Interviewer: The target is human GABARAP (gamma-aminobutyric acid receptor-associated protein): MKFVYKEEHPFEKRRSEGEKIRKKYPDRVPVIVEKAPKARIGDLDKKKYLVPSDLTVGQFYFLIRKRIHLRAEDALFFFVNNVIPPTSATMGQLYQEHHEEDFFLYIAYSDESVYG

The starting antibody Fv is: VH: QVQLVESGGGVVRPGRSLRLSCAASGFTLSDDSMNWVRQAPGKGLEWVAYIERDGSEKYYRDSVKGRFTISRDDSKNTLYLQMNSLRTEDTAVYYCARIEGDEDFESIVLGGMDVWGLGTTVTVSS VL: DIVMTQSPLSLSVTPGEPASISCRSSQSLLESYGINGLDWYLQKPGHSPQLLIYLNSIRYSGVPDRFSGSGSGTEYTLKISRVEAEDVGVYYCMQTLEYPLTFGQGTKLEIK

Where do they meet?

Designer: Heavy-chain CDR-H3 lies along the target strand containing Lys48 and Leu50. Heavy-chain Phe105 sits on one side, among Ile21, Pro30 and Phe104, and heavy-chain Ile108 on the other, among Val51, Phe60 and Leu63. Basic Lys24, Arg28, Lys66 and Arg67 border the site, and the light chain reaches Pro52 and Phe62. Numbering is sequential along each chain, and residues without a chain label are the target's. All structures and binding effects here come from computation, not experiment.

Interviewer: What does heavy-chain Val109→Tyr do?

Designer: The valine rests against Pro52 and Leu63. The predicted effect is strongly negative, so the starting design stays. The model finds no reliable pose, leaving no contacts to read, but the ring may be too large for that space.

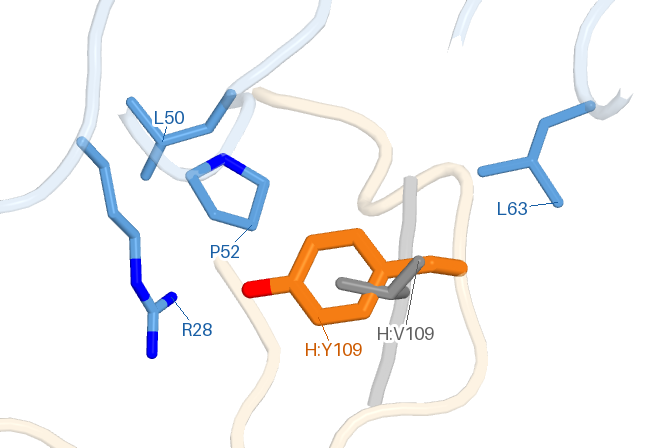
Heavy-chain Val109→Tyr, with the old side chain gray, the new one orange, and target Arg28, Leu50, Pro52 and Leu63 blue. Here and below, any dashes link polar atoms that lie close in one sampled model; a bond that most other predictions lack is treated as absent in the text.

Interviewer: And light-chain Ser32→Asp?

Designer: This CDR-L1 serine has no stable target contact. Predicted binding is essentially unchanged, and the variant is set aside. Aspartate forms a salt bridge with Lys66, but heavy-chain Glu100 loses its bridge to Arg28, perhaps cancelling the gain.

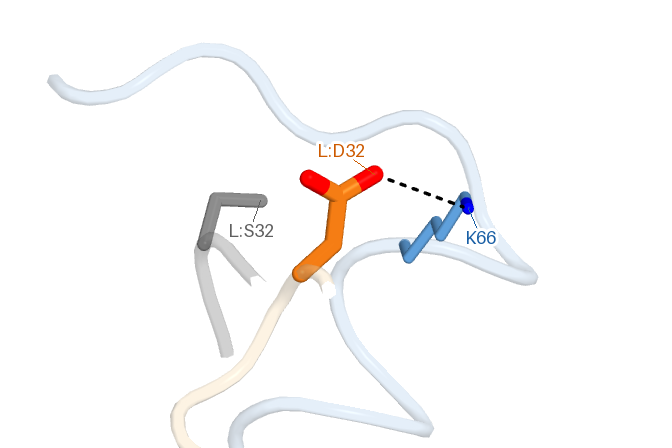
Light-chain Ser32→Asp beside target Lys66.

Interviewer: What about heavy-chain Gly111→Glu + light-chain Ser32→Asp + light-chain Ile58→Phe?

Designer: Of the old residues, only the isoleucine holds a contact, with Pro52. The combination is computed to be favorable and becomes the best design so far. Glutamate pairs with Arg28, aspartate lies against Phe62, and phenylalanine covers Pro52, Asp54 and Leu55. Since the aspartate alone changes little, the new charge pair and broader ring are plausible contributors, though neither is isolated.

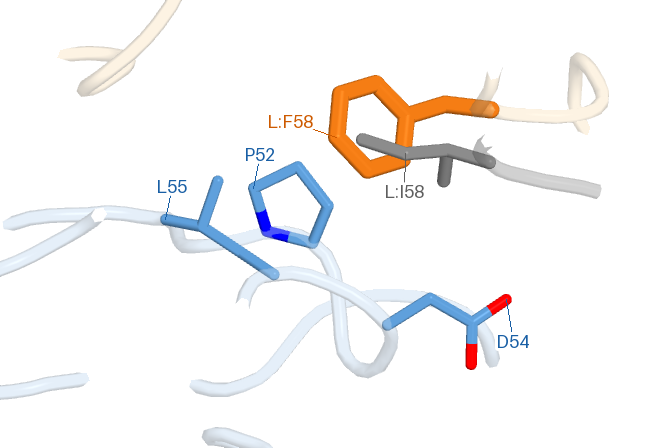
Light-chain Ile58→Phe with target Pro52, Asp54 and Leu55.

Interviewer: How does light-chain Tyr33→Thr + Ile35→Thr + Ser61→Trp compare?

Designer: The tyrosine touches Phe62, the isoleucine grazes Leu55, Gln59 and Leu63, and the serine brushes Pro26 and Asp27. The predicted effect is neutral, so none is kept. Light-chain Thr33 reaches Phe62, Leu63 and Lys66, the other threonine skims Gln59, and tryptophan settles against Pro26 and Asp27. Added contact does not guarantee a better prediction.

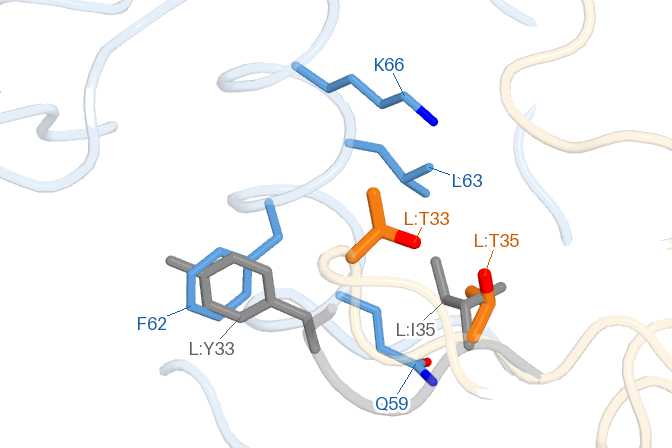
Light-chain Tyr33→Thr + Ile35→Thr near target Gln59, Phe62, Leu63 and Lys66, with the old binder overlaid on the new pose.

Interviewer: And heavy-chain Glu100→Val + heavy-chain Phe105→Met + light-chain Glu31→Trp?

Designer: The heavy-chain glutamate pairs with Lys24 and hydrogen-bonds to Tyr25, the phenylalanine fills the pocket by Ile21 and Phe104, and the light-chain glutamate has no steady partner. This variant is less likely to bind, by the model. The pose shifts, valine holds no contact, and methionine misses Glu17 and Phe104, although tryptophan meets Phe62 and Lys66. Lost polar bonds and a less filled pocket could both matter.

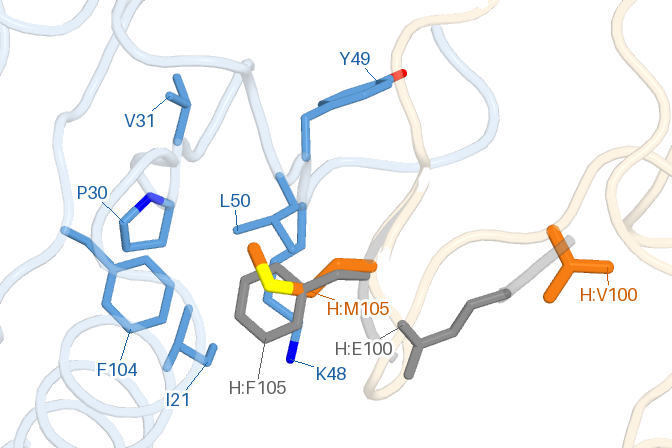
Heavy-chain Phe105→Met + Glu100→Val with target residues including Ile21, Pro30, Leu50 and Phe104.

Interviewer: What happens with light-chain Tyr33→Gln + Phe58→Thr?

Designer: The tyrosine lies against Phe62, and the phenylalanine across Pro52, Asp54 and Leu55. The pair is expected to hurt. Glutamine retains Phe62, but threonine only grazes Asp27, Pro52 and Asp54. Losing the phenylalanine's coverage is a likely cause, though the substitutions are not separated.

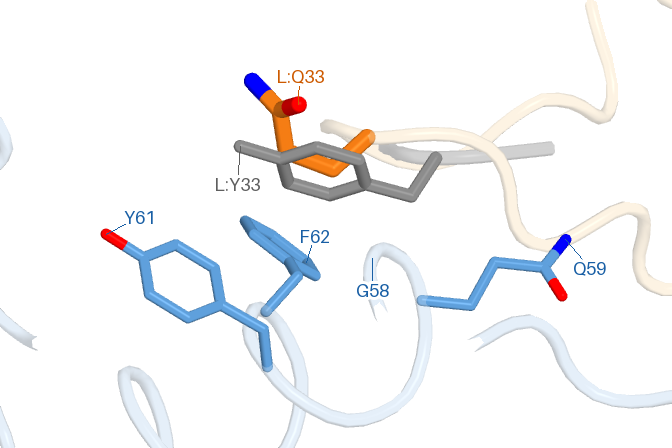
Light-chain Tyr33→Gln with target Gly58, Gln59, Tyr61 and Phe62.

Interviewer: And light-chain Phe58→Met by itself?

Designer: That replaces the same ring over Pro52, Asp54 and Leu55. The predicted effect is slightly negative, so phenylalanine stays. Methionine keeps Asp54 and Leu55 but loses Pro52, suggesting that a flat ring covers this patch better than a flexible chain.

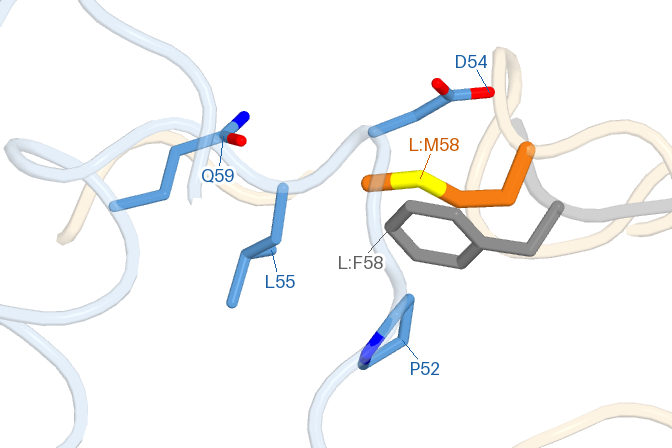
Light-chain Phe58→Met with target Pro52, Asp54, Leu55 and Gln59.

Interviewer: What about light-chain Tyr54→Met?

Designer: This framework tyrosine only brushes Arg28 and Pro52. The variant is about equally likely to bind, by the model, and is not adopted. Methionine has no lasting contact. The pose shifts, with heavy-chain Asp31 and Asp32 gaining Lys46 while heavy-chain Phe105 loses Ile21 and Pro30, possibly an even trade.

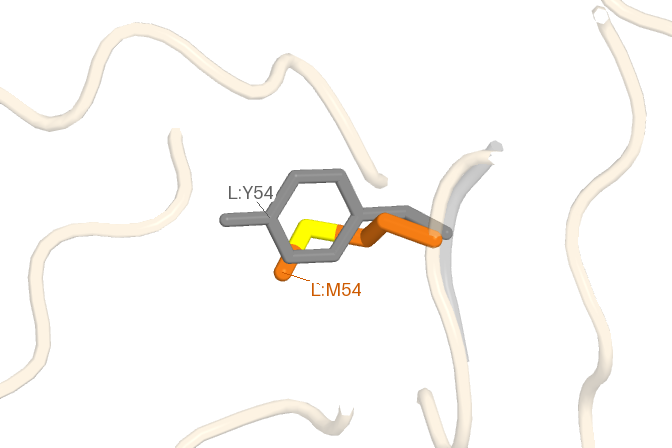
Light-chain Tyr54→Met, with the old binder overlaid on the new pose.

Interviewer: How about heavy-chain Glu106→Gln + light-chain Asp32→Leu + light-chain Phe58→Val?

Designer: The glutamate bridges to Arg67 while its backbone hydrogen-bonds with Lys48 and Leu50. The aspartate touches Phe62, and the phenylalanine covers the Pro52 patch. This set is computed to be highly unfavorable. Glutamine keeps the backbone bonds but loses Arg67, leucine finds no partner, and valine misses Leu55. Heavy-chain Ile108 also loses Phe60 and its backbone bond to Leu50. Several losses probably add up.

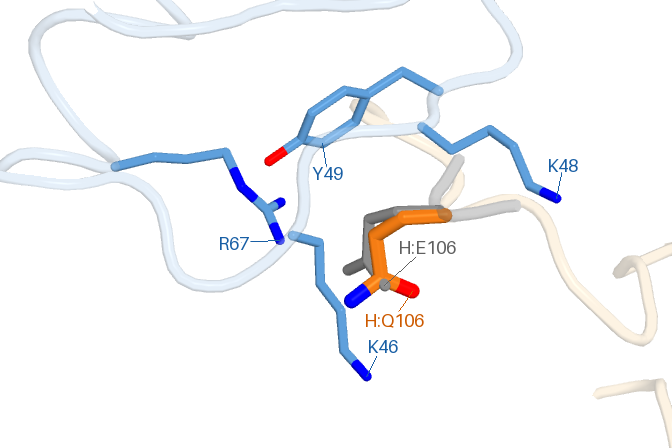
Heavy-chain Glu106→Gln with target Lys46, Lys48, Tyr49 and Arg67.

Interviewer: What does light-chain Tyr33→Asp do?

Designer: The tyrosine leans on Phe62. The predicted effect is positive, making this the best design so far. Aspartate touches Leu63 and forms a salt bridge with Lys66. Charge is the likely reason, consistent with the lack of gain from the mixed variants carrying uncharged threonine or glutamine here.

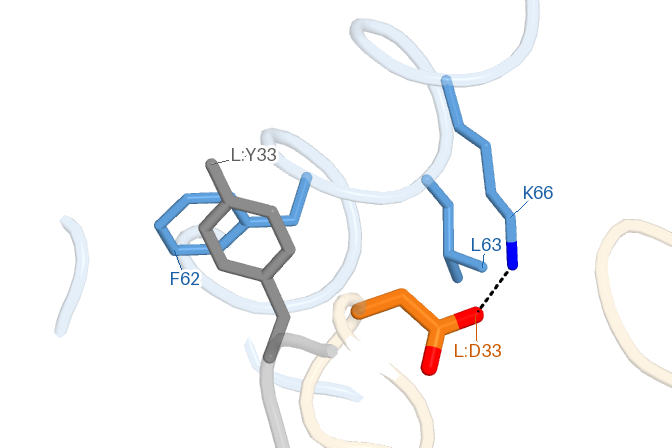
Light-chain Tyr33→Asp near target Phe62, Leu63 and Lys66, with the old binder overlaid on the new pose.

Interviewer: And heavy-chain Ile108→Leu?

Designer: The isoleucine nestles among Tyr49, Val51, Phe60, Leu63 and Arg67, its backbone bonded to Leu50. The substitution is expected to hurt. Leucine keeps those side-chain neighbors and adds Ile64, but the backbone bond disappears, as does the bridge from light-chain Glu31 to Lys66. Isoleucine's branching may suit the strand pairing better in this setting.

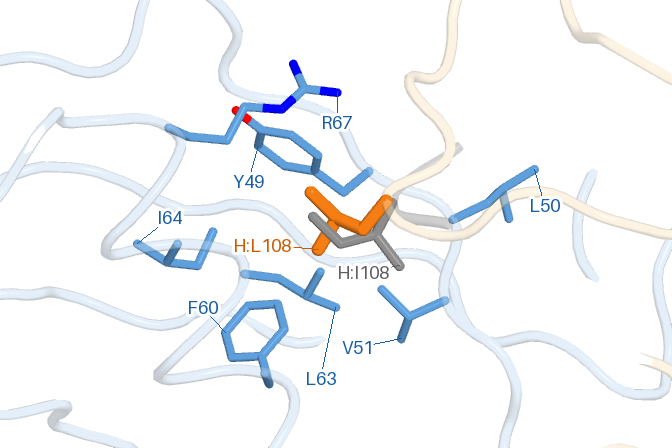
Heavy-chain Ile108→Leu with target residues including Tyr49, Leu50, Phe60 and Ile64.

Interviewer: What about heavy-chain Ile108→Leu + light-chain Gly37→Tyr?

Designer: The isoleucine starts in that same pocket, and the glycine has no steady contact. Together they are computed to be neutral and are not kept. Leucine again adds Ile64 and lacks the backbone bond, while tyrosine holds no target contact. It seems to offset leucine's cost, but the contacts do not show how.

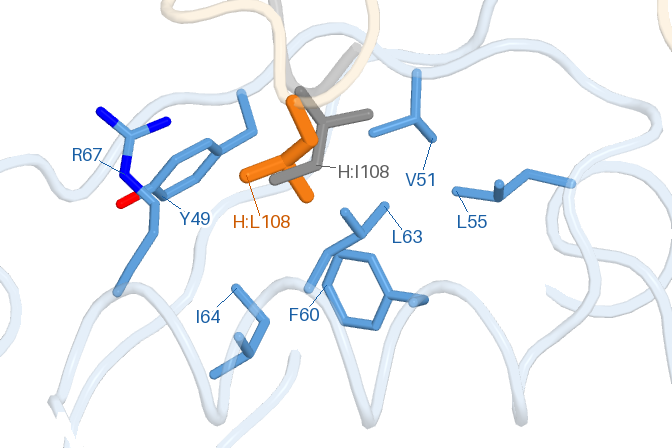
Heavy-chain Ile108→Leu with target residues including Val51, Leu55, Leu63 and Ile64.

Interviewer: How does heavy-chain Ser107→Asp fare?

Designer: The serine has a backbone hydrogen bond with Arg67. The variant is far less likely to bind, by the model. Aspartate gains a salt bridge with Arg28, but heavy-chain Asp102 loses its bridge to Lys24, heavy-chain Glu106 leaves Lys46, and heavy-chain Ile108 loses its bond to Leu50. Reaching Arg28 may pull the loop out of position.

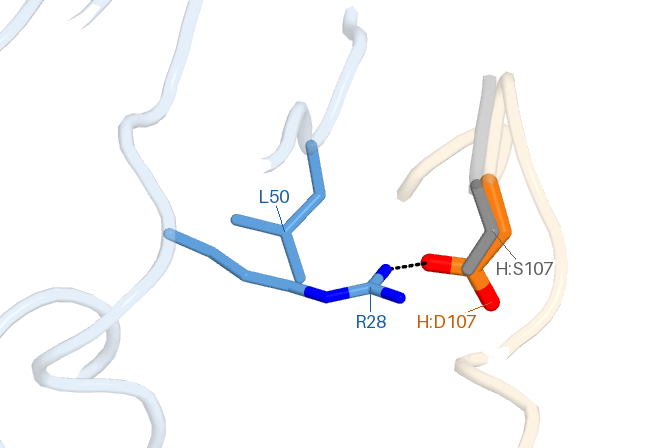
Heavy-chain Ser107→Asp with target Arg28 and Leu50.

Interviewer: And light-chain Asp33→Glu?

Designer: The aspartate contacts Leu63 and pairs with Lys66. The change is expected to make little difference, so aspartate remains. Glutamate keeps both contacts and adds Phe62, while light-chain Glu31 loses its bridge to Lys66. Charge appears to matter more than length here.

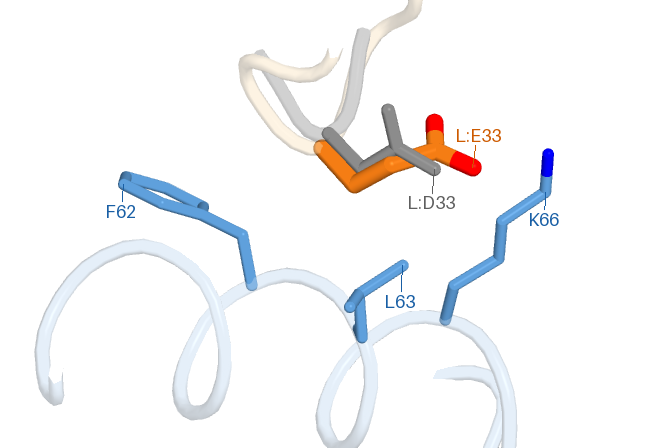
Light-chain Asp33→Glu with target Phe62, Leu63 and Lys66.

Interviewer: What of light-chain Ser57→Tyr + Phe58→Ser + Ser61→Asn?

Designer: The first serine has no stable partner, the phenylalanine spans Pro52, Asp54 and Leu55, and the second serine hydrogen-bonds to Asp27. The predicted effect is strongly negative. Tyrosine gains Asp54 and Gln59, but the new serine hardly reaches Pro52 and Asp54, and asparagine trades the Asp27 bonds for contact with Pro26. Removing the phenylalanine probably contributes, as every variant replacing it fares worse.

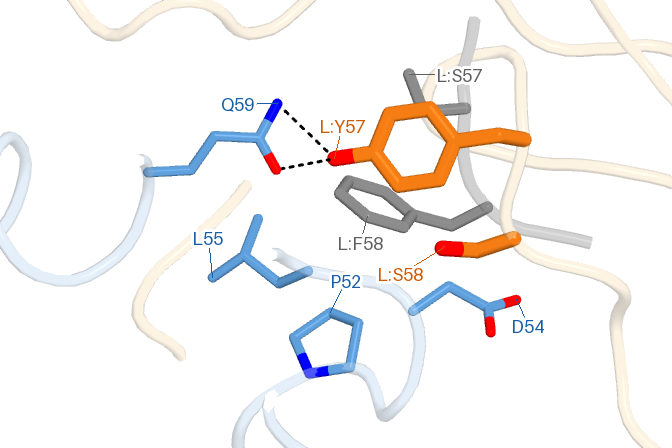
Light-chain Phe58→Ser + Ser57→Tyr with target Pro52, Asp54, Leu55 and Gln59.

Interviewer: And light-chain Gly37→Tyr + Tyr99→Trp?

Designer: Neither old residue steadily touches the target. The pair is expected to help slightly and is carried forward. The new tyrosine grazes Leu63, tryptophan has no lasting contact, and light-chain Gly34 gains a backbone hydrogen bond with Gln59. CDR-L1 may settle a little better, but neither substitution can take the credit alone.

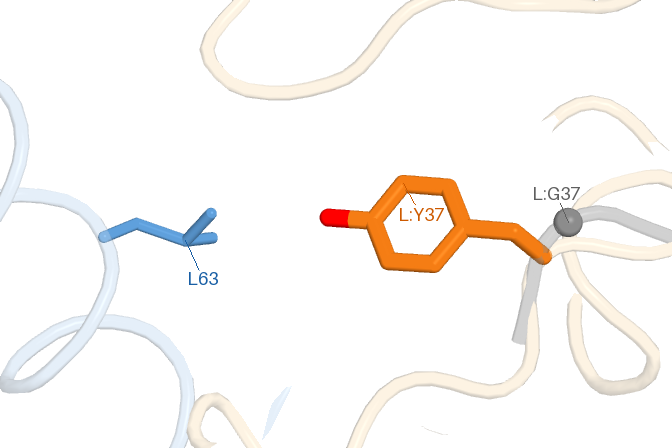
Light-chain Gly37→Tyr beside target Leu63.

Interviewer: What does heavy-chain Glu103→Lys do?

Designer: The glutamate has no steady target partner. The reversal is computed to be favorable and joins the best design so far. Lysine has no partner either, so its own contacts cannot explain this. Elsewhere, heavy-chain Asp31 gains a bridge to Lys24 and heavy-chain Gly101 a backbone bond to Tyr25, although heavy-chain Ile108 loses its bond to Leu50. A positive charge might ease repulsion within this very acidic loop.

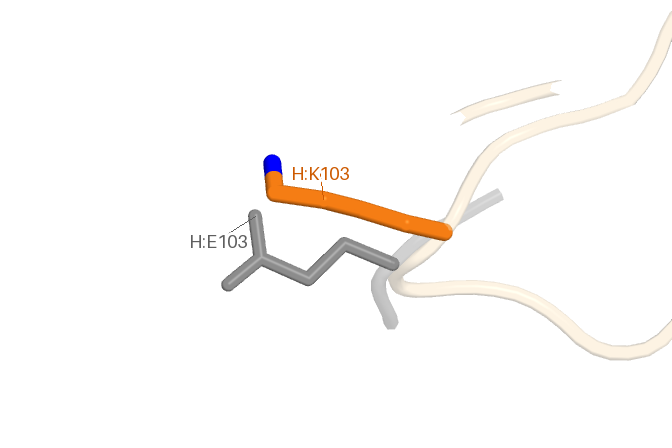
Heavy-chain Glu103→Lys, with no target residue close enough to draw.

Interviewer: And heavy-chain Asp31→Trp?

Designer: This CDR-H1 aspartate pairs with Lys24. The substitution is computed to be slightly unfavorable and is dropped. Tryptophan makes no stable contact, so the lost salt bridge is the likely cost.

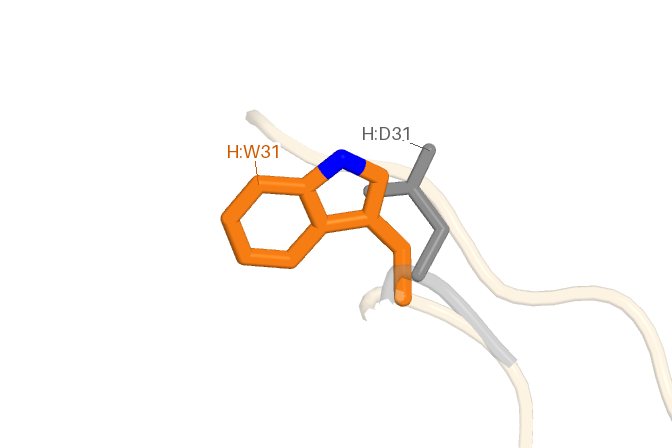
Heavy-chain Asp31→Trp, with the old binder overlaid on the new pose.

Interviewer: Which design comes out best overall?

Designer: It carries heavy-chain Glu103→Lys + Gly111→Glu and light-chain Ser32→Asp + Tyr33→Asp + Gly37→Tyr + Ile58→Phe + Tyr99→Trp. By the model, it is far more likely to bind than the start, and its interface is confidently predicted.

Its sequence is: VH: QVQLVESGGGVVRPGRSLRLSCAASGFTLSDDSMNWVRQAPGKGLEWVAYIERDGSEKYYRDSVKGRFTISRDDSKNTLYLQMNSLRTEDTAVYYCARIEGDKDFESIVLEGMDVWGLGTTVTVSS VL: DIVMTQSPLSLSVTPGEPASISCRSSQSLLEDDGINYLDWYLQKPGHSPQLLIYLNSFRYSGVPDRFSGSGSGTEYTLKISRVEAEDVGVYYCMQTLEWPLTFGQGTKLEIK

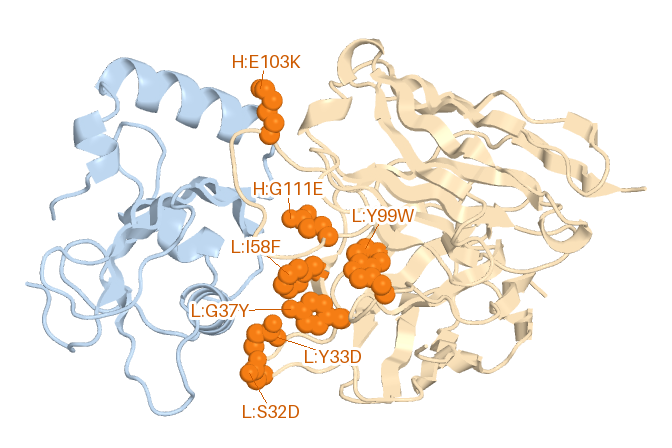
The final complex, with the target pale blue, the binder pale orange, and side chains that differ from the start as orange spheres.

Interviewer: So what does this target want from a binder?

Designer: The predictions favor a CDR-H3 with hydrophobic side chains on both sides of the target strand: aromatic heavy-chain Phe105 on one, and beta-branched heavy-chain Ile108 and Val109 on the other. Between them, heavy-chain Glu106 pairs with the strand's backbone and with Arg67.

Around that core, they favor acids facing the basic rim: aspartate or glutamate at light-chain position 33 for Lys66, heavy-chain Asp31 and Asp102 for Lys24, and heavy-chain Glu100 and Glu111 for Arg28. They also favor the broad ring of light-chain Phe58 over Pro52 and Leu55.

They argue against a bulky ring at heavy-chain position 109, a small side chain at light-chain position 58, and indiscriminate negative charge. Lysine is preferred to glutamate at heavy-chain position 103, and aspartate at heavy-chain position 107 is expected to hurt badly despite forming a salt bridge.